The binder covered a surface of a Flavobacteriaceae peptidase M23 domain-containing protein made up of an N-terminal strand, a patch of strands bearing exposed hydrophobic side chains, and the loops around them. The starting design was a 79-residue minibinder. All structures and binding changes described here were computed, not measured.

Target sequence: MLYTIKISGGMIKDLEKTSHKSLIVKKVFILLFSVLTGCDSDEVDITPPVLSISPVAMDHVDSFIPFGAELSPIQKNPAIEYFTDQADVSVRSVSEGVVVDIRGNPNIDDYEIWGRPSDLSKWLIIYDHILNIEVSIGDQIAINQTIGTVGLNNRTELQINDNQNLAYCPLQFGTDSFTQQHLNFSENWCLEETVIP

Starting binder: MREIEFDAVIDEETQSLKMMVSFETKDGEEKEFEVFSKGNNLMVYDAKNKKLLAVIPYDPDDYEDAFEKIASFIERVFM

Here is the predicted structure of the unmutated complex.
Amino acid sequence: MLYTIKISGGMIKDLEKTSHKSLIVKKVFILLFSVLTGCDSDEVDITPPVLSISPVAMDHVDSFIPFGAELSPIQKNPAIEYFTDQADVSVRSVSEGVVVDIRGNPNIDDYEIWGRPSDLSKWLIIYDHILNIEVSIGDQIAINQTIGTVGLNNRTELQINDNQNLAYCPLQFGTDSFTQQHLNFSENWCLEETVIP
Amino acid sequence: MREIEFDAVIDEETQSLKMMVSFETKDGEEKEFEVFSKGNNLMVYDAKNKKLLAVIPYDPDDYEDAFEKIASFIERVFM
Repeated sequence: MLYTIKISGGMIKDLEKTSHKSLIVKKVFILLFSVLTGCDSDEVDITPPVLSISPVAMDHVDSFIPFGAELSPIQKNPAIEYFTDQADVSVRSVSEGVVVDIRGNPNIDDYEIWGRPSDLSKWLIIYDHILNIEVSIGDQIAINQTIGTVGLNNRTELQINDNQNLAYCPLQFGTDSFTQQHLNFSENWCLEETVIP
Repeated sequence: MREIEFDAVIDEETQSLKMMVSFETKDGEEKEFEVFSKGNNLMVYDAKNKKLLAVIPYDPDDYEDAFEKIASFIERVFM
């Protein structure tokens, strides 16, 4: 038996524009790795990150946007984006590492937390859309350590970059536990292997 | 005027749900999604480019839950 159902619905969304800084962005990050001195074979740690746990408890996730999803005709998602069923859901570190930066977002009143597996790692682990930050730059962070809560609109993003500004689907670095947490929820977390952010 | 229109077909024999979902964004852009059930998930496709945009878990025994969750997602992301 086939049905057709037509429903009209909606809510007024009241999003006030934040008048904070309009944009001074990013030259600093790129220059971090332009240092080209002498004998540097041991200065960059190329060991891939190891992701052991989802950044939010999966039982609080009510939807996600996969890595590589087409956000616009010219932009693919460089992250996995998790949406939660409520505000103030804890965001936790997915891996061991160190906090290397904390940045305000230019167009929305939440934050990014940037980590590395180690100080000399080529890899970045970026948590975007975070509120109530519980860490500081320079902190060592442990797996499952709370770093804040989900950002505005009850969401947070997990992004894994190398030192050439290439983003990778996070499941490529997952332990069996990380992978199982995601696959028990759904398939289709990775629509691409890599994206240029 | 922020309305979300659903045009859904439910096949109870296969327990499948297919929707066309239309709405206007905050900026006045018309958007349309094709949504298909797959197990306990709604697979949300952009109707124009046919690419997967989002995945929304739902209760397959409660089709009203599907409409409510898609509406909530759209309101958070686009409206």

In the starting model, binder strand 5 paired with the backbone of target F64, and helix 1 lay against target I65 and F83. Each candidate was built on and compared with the reference, meaning the best design up to that point.

## Candidate 1

When introduced into the binder, F6->L + L53->I impaired predicted binding. Binder F6, in strand 1, had grazed target I5, K6 and I7, while L53, in strand 5, had lain loosely beside target F64 to P66, A69 and E70. Both replacements were hydrophobic, yet no reliable complex was modelled, and neither edit could be singled out.

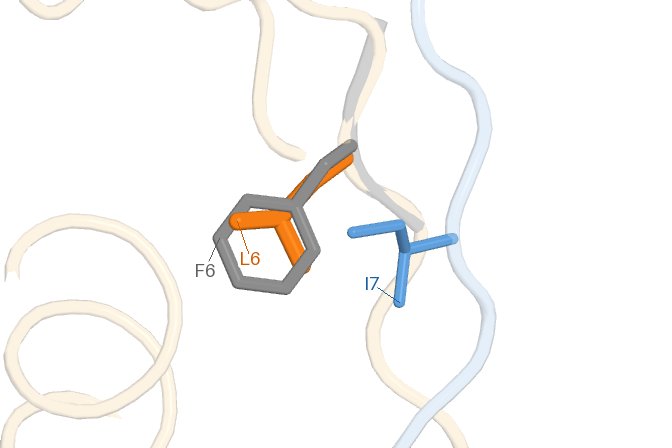
F6->L near target I7, laid onto the reference pose, with the old side chain gray, the new one orange and the target residue blue. These views use one predicted model apiece and draw its polar contacts as dashes; only those that persist from model to model count as bonds in the text.

## Candidate 2

The computed verdict on F6->V + D11->V was destabilizing for binding. Both edits lay in strand 1, where D11 had no lasting target contact. The candidate could not be placed with confidence, so the cost may have come from losing the ring, the charge or both.

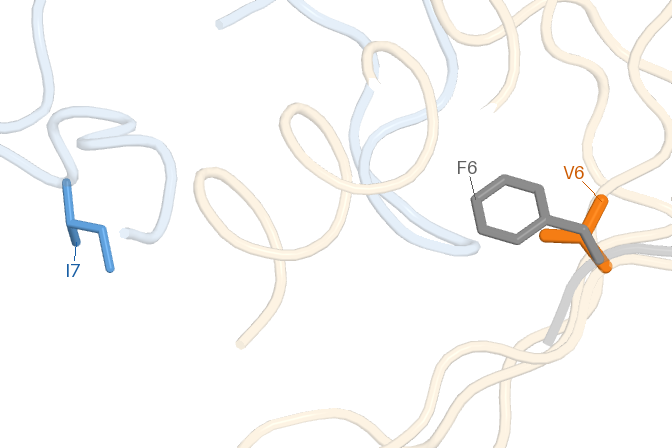
F6->V beside target I7.

## Candidate 3

Of the reference and the R2->G candidate, neither was predicted to bind better. This loop arginine had no steady partner on the target, and the glycine only brushed target L2 in a shifted pose. The side chain appeared dispensable, but the edit was not kept.

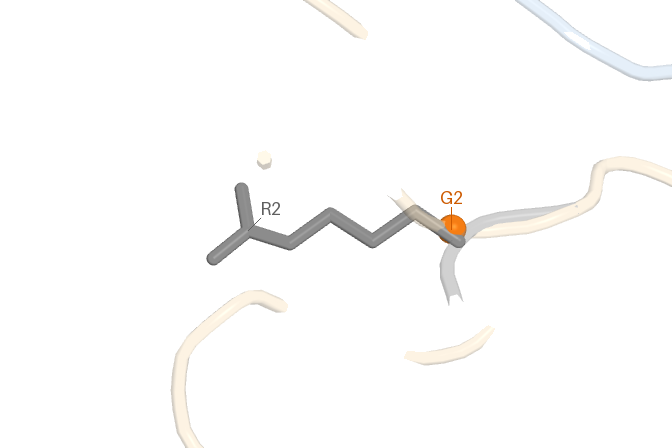
R2->G, with the old binder laid onto the new pose and no target residue near enough to draw.

## Candidate 4

The predicted effect of E12->W + L53->N was unfavorable. Binder E12, in a loop, had made no steady contact, whereas L53 had skirted target I65, P66 and A69. A polar amide may have suited those nonpolar neighbours poorly, although no dependable pose emerged and the tryptophan may also have contributed.

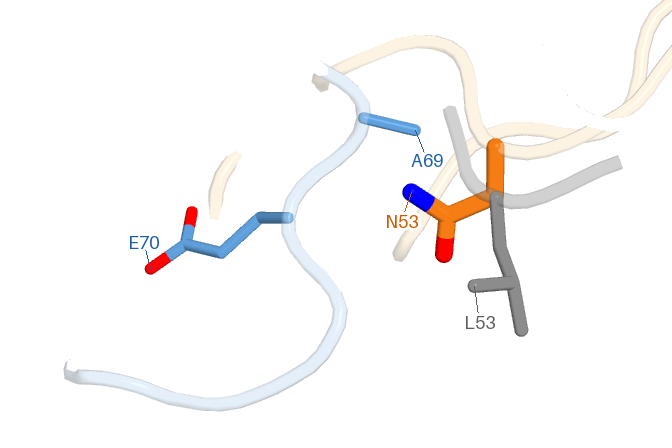
L53->N beside target A69 and E70.

## Candidate 5

A8->L + D62->N in the binder gave a design expected to bind better than the reference. The pose moved, but neither position 8, in strand 1, nor loop position 62 held a steady target contact before or after. The contacts therefore did not explain the gain. Both edits were carried forward in the new reference.

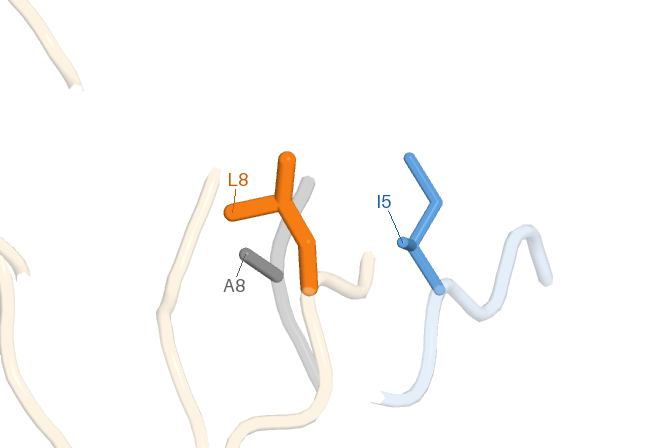
A8->L near target I5.

## Candidate 6

Introducing I4->V had essentially no effect on predicted binding. In strand 1, I4 had lacked a steady contact, and V4 only skimmed target Y3, T4 and I5. As the binder shifted, its F73 lost contact with target F83. The small changes may have offset each other, and the reference stood.

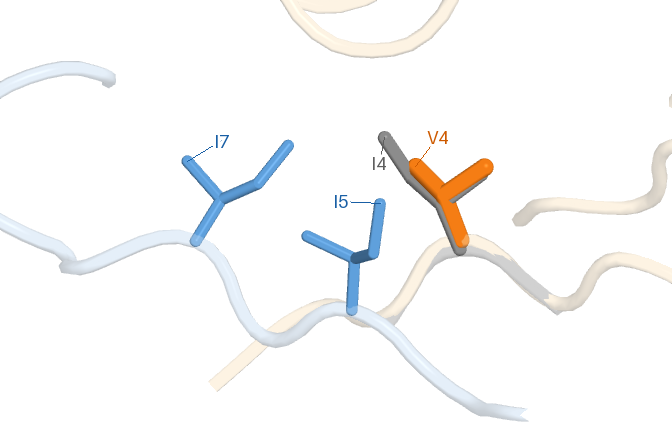
I4->V near target I5 and I7, with the old binder laid onto the new pose.

## Candidate 7

L52->F was computed to destabilize binding. The loop leucine had rested against target N188 and L191, whereas the phenylalanine met target L15 and A69 and formed a backbone hydrogen bond with E70. The repositioned binder gained further contacts with target P66, E70 and L71, but lost its salt bridges to E187 and E70 and the packing of its F73 against target I65. The larger ring apparently did not fit the leucine's site, and the new contacts did not compensate.

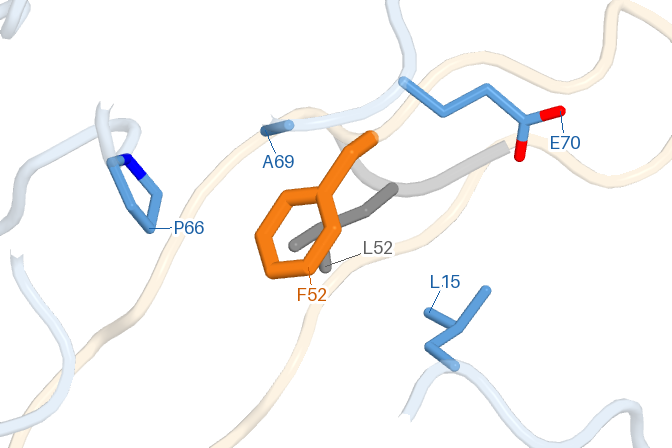
L52->F among target L15, P66, A69 and E70, with the old binder laid onto the new pose.

## Candidate 8

Between the reference and the D7->E candidate, the prediction favored neither. The longer acid in strand 1 kept a glancing contact with target K6 and added one with S8, without forming a salt bridge. In the altered pose, binder F67 and A71 reached target Y3 and M1, respectively, to no evident benefit. The edit was dropped.

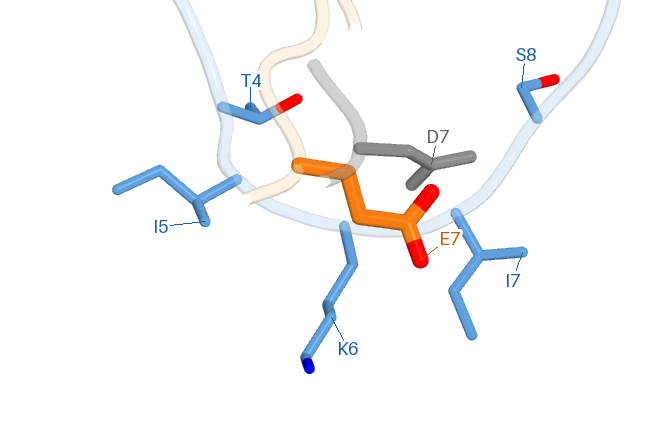
D7->E alongside target T4 to S8.

## Candidate 9

The modelled effect of F6->I + A54->L was strongly unfavorable. Binder F6 had lightly touched target I5 and K6, and A54, in strand 5, had done the same at target F64, I65 and P66. Leucine may have crowded the strand pairing, but no trustworthy pose was obtained, and the earlier candidates lacking F6 had also fared worse.

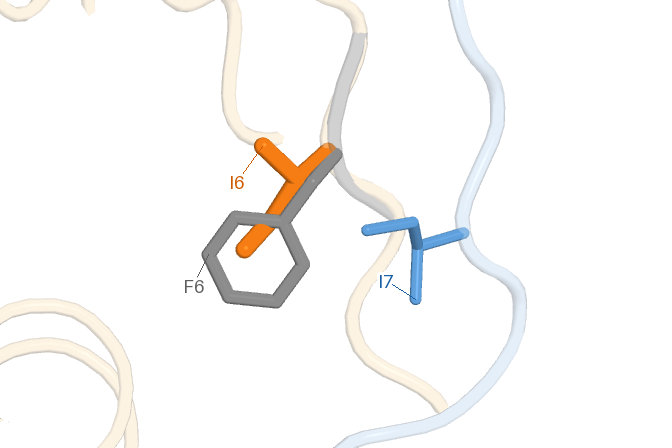
F6->I near target I7, laid onto the reference pose.

## Candidate 10

With L53->F, the binder was expected to bind far better than the reference. The leucine in strand 5 had only grazed the target, whereas the phenylalanine packed against target I65 and L71 in an adjusted pose. The broad ring probably filled hydrophobic space that leucine had left open, consistent with the poorer candidates carrying isoleucine or asparagine here. This design became the reference.

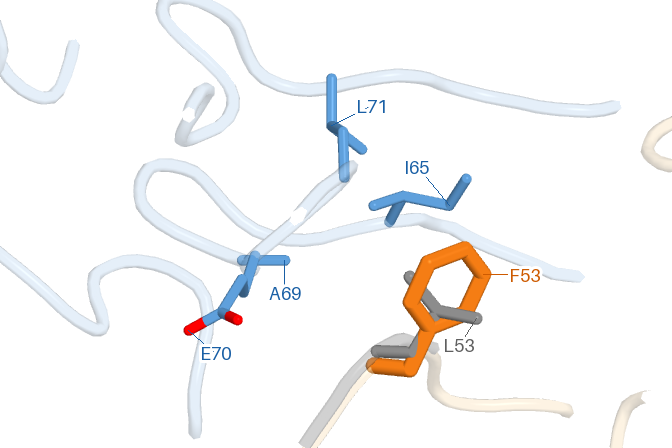
L53->F among target I65, A69, E70 and L71.

## Candidate 11

Introduced together, I56->L + R76->K weakened predicted binding. Binder position 56, in strand 5, still lay against target S63. In helix 1, the lysine kept arginine's salt bridge to target D62, packing with F83 and hydrogen bond to the T84 backbone, while a backbone hydrogen bond replaced the packing against target N153. The pose moved, but such similar contacts offered little explanation.

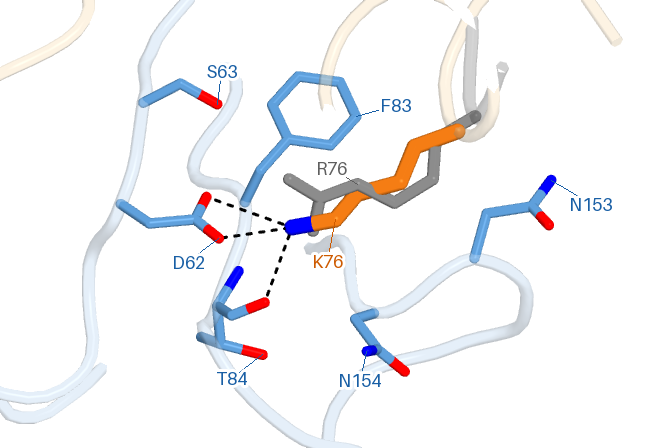
R76->K among target D62, S63, F83, T84 and N153.

## Candidate 12

The computed verdict on A54->P was strongly destabilizing for binding. Binder A54 had sat lightly against target F64 to P66, just before V55, whose backbone paired with target F64. Proline lacks an amide hydrogen and restricts the backbone, so it plausibly distorted strand 5. No reliable pose was available to confirm this.

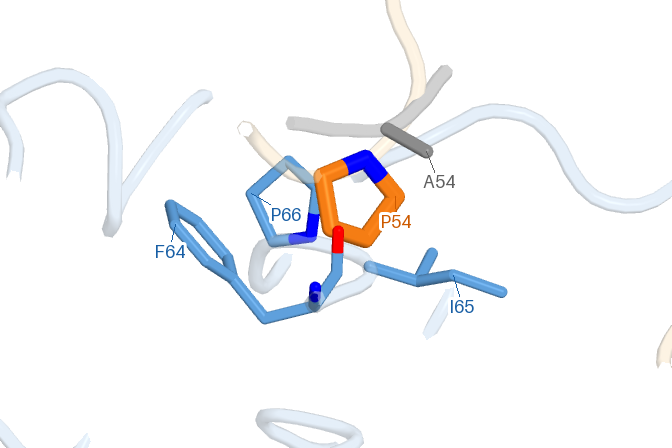
A54->P beside target F64, I65 and P66, laid onto the reference pose.

## Candidate 13

Of the reference and the L52->I candidate, the better predicted binder was the reference, by a wide margin. The isoleucine kept contact with target L191 but lost N188. In the shifted complex, binder M43 met target N188 and binder K51 formed a salt bridge with target E192, without rescuing the design. Together with L52->F, this suggested that the loop site depended on leucine's shape as well as its hydrophobicity.

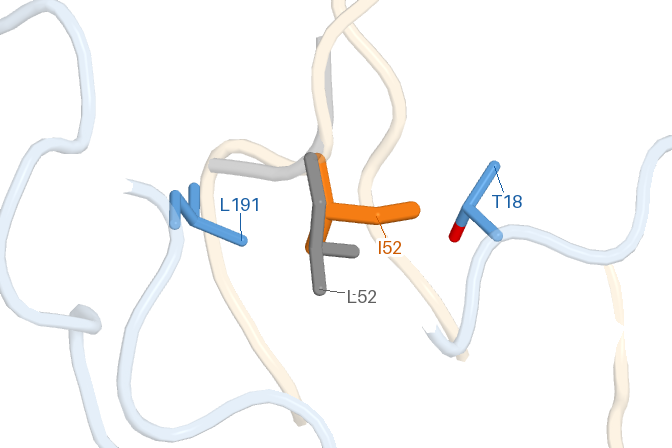
L52->I near target T18 and L191, with the old binder laid onto the new pose.

## Candidate 14

The predicted effect of V55->A was highly unfavorable. In strand 5, V55 had both hydrogen-bonded to the backbone of target F64 and packed against that residue. Alanine retains the backbone groups, yet the candidate had no convincing pose, which implied that valine's bulk or its preference for strands supported the pairing.

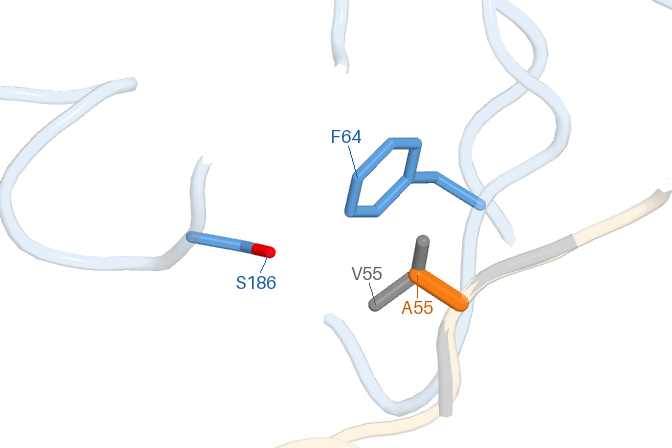
V55->A near target F64 and S186, laid onto the reference pose.

## Candidate 15

R76->K alone gave a binder expected to be on par with the reference. The lysine preserved the contacts with target D62, F83, T84 and N153 and added a backbone hydrogen bond to N153, while a shift brought binder F67 onto target I5. Either long, positive side chain seemed adequate, pointing to I56->L, alone or in combination, as the liability in candidate 11. Arginine was retained.

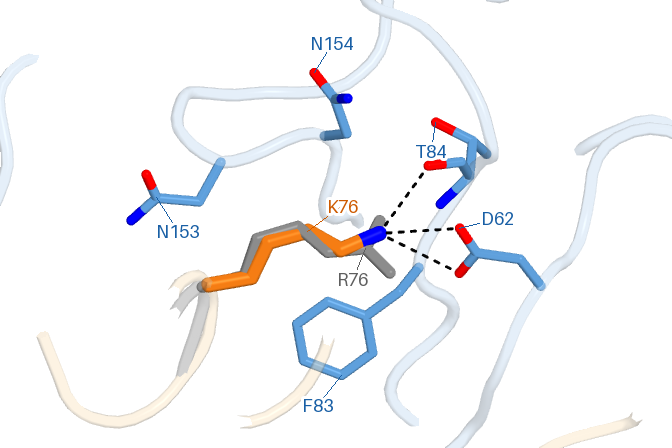
R76->K among target D62, F83, T84 and N153, with the old binder laid onto the new pose.

## Candidate 16

Introducing K51->S left predicted binding about the same. The loop lysine's salt bridge with target E70 gave way to a faint contact as the pose changed. The bridge apparently contributed little on balance, as is common for ion pairs exposed to water. The edit was not adopted.

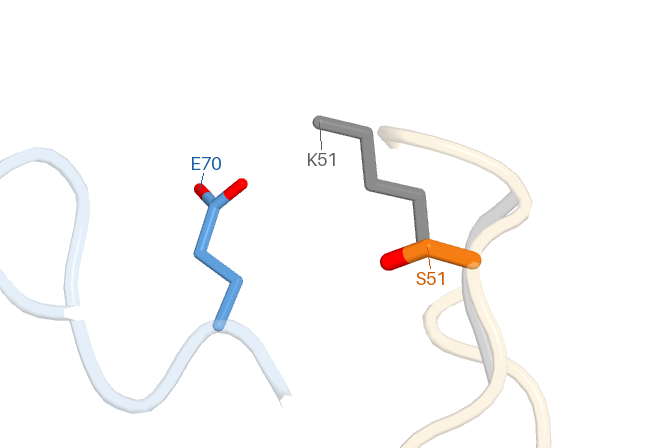
K51->S beside target E70.

## Candidate 17

V77->A was computed to stabilize binding. This helix 1 position packed against target F83 both before and after, while elsewhere binder K38 lost its salt bridge with target E187. Alanine favors helices more than valine does and may have sat more easily against the ring, although the contacts themselves showed no gain. The edit was kept.

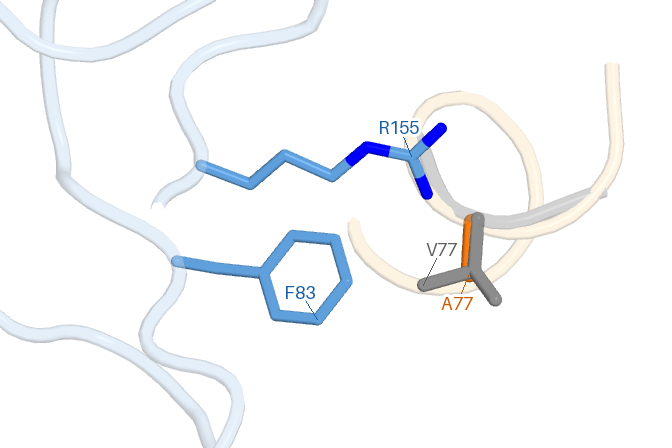
V77->A beside target F83 and R155, with the old binder laid onto the new pose.

## Final design and target preferences

The best design was candidate 17, which carried A8->L + L53->F + D62->N + V77->A. It had a confidently modelled interface and was predicted to bind far better than the starting design.

Final binder: MREIEFDLVIDEETQSLKMMVSFETKDGEEKEFEVFSKGNNLMVYDAKNKKLFAVIPYDPDNYEDAFEKIASFIERAFM

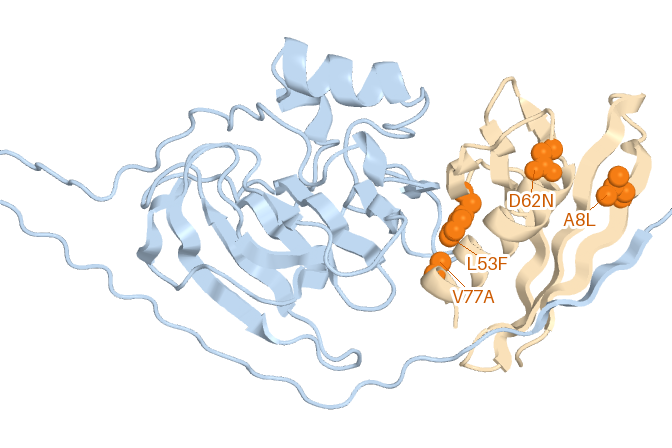
The final complex, with the target pale blue, the binder pale orange and the side chains that differ from the start as orange spheres.

The predictions favored a closely fitted hydrophobic stretch at binder positions 52 to 55: leucine against target N188 and L191, an aromatic ring against I65 and L71, a small alanine, and a valine paired with target F64. Isoleucine was probably preferable at binder position 56. In helix 1, F73 covered target I65 and F83, position 76 accepted arginine or lysine opposite target D62, and alanine was favored over valine at 77. Binder L8 and N62 were supported only as a pair.

The predictions argued against proline at binder position 54, a smaller residue at 55, and isoleucine or phenylalanine at 52. Replacing F6 or enlarging A54 also looked risky, though the evidence came only from combined edits. Salt bridges from binder K38 and K51 appeared dispensable, and additional glancing contacts with the target's N-terminal strand brought no predicted gain.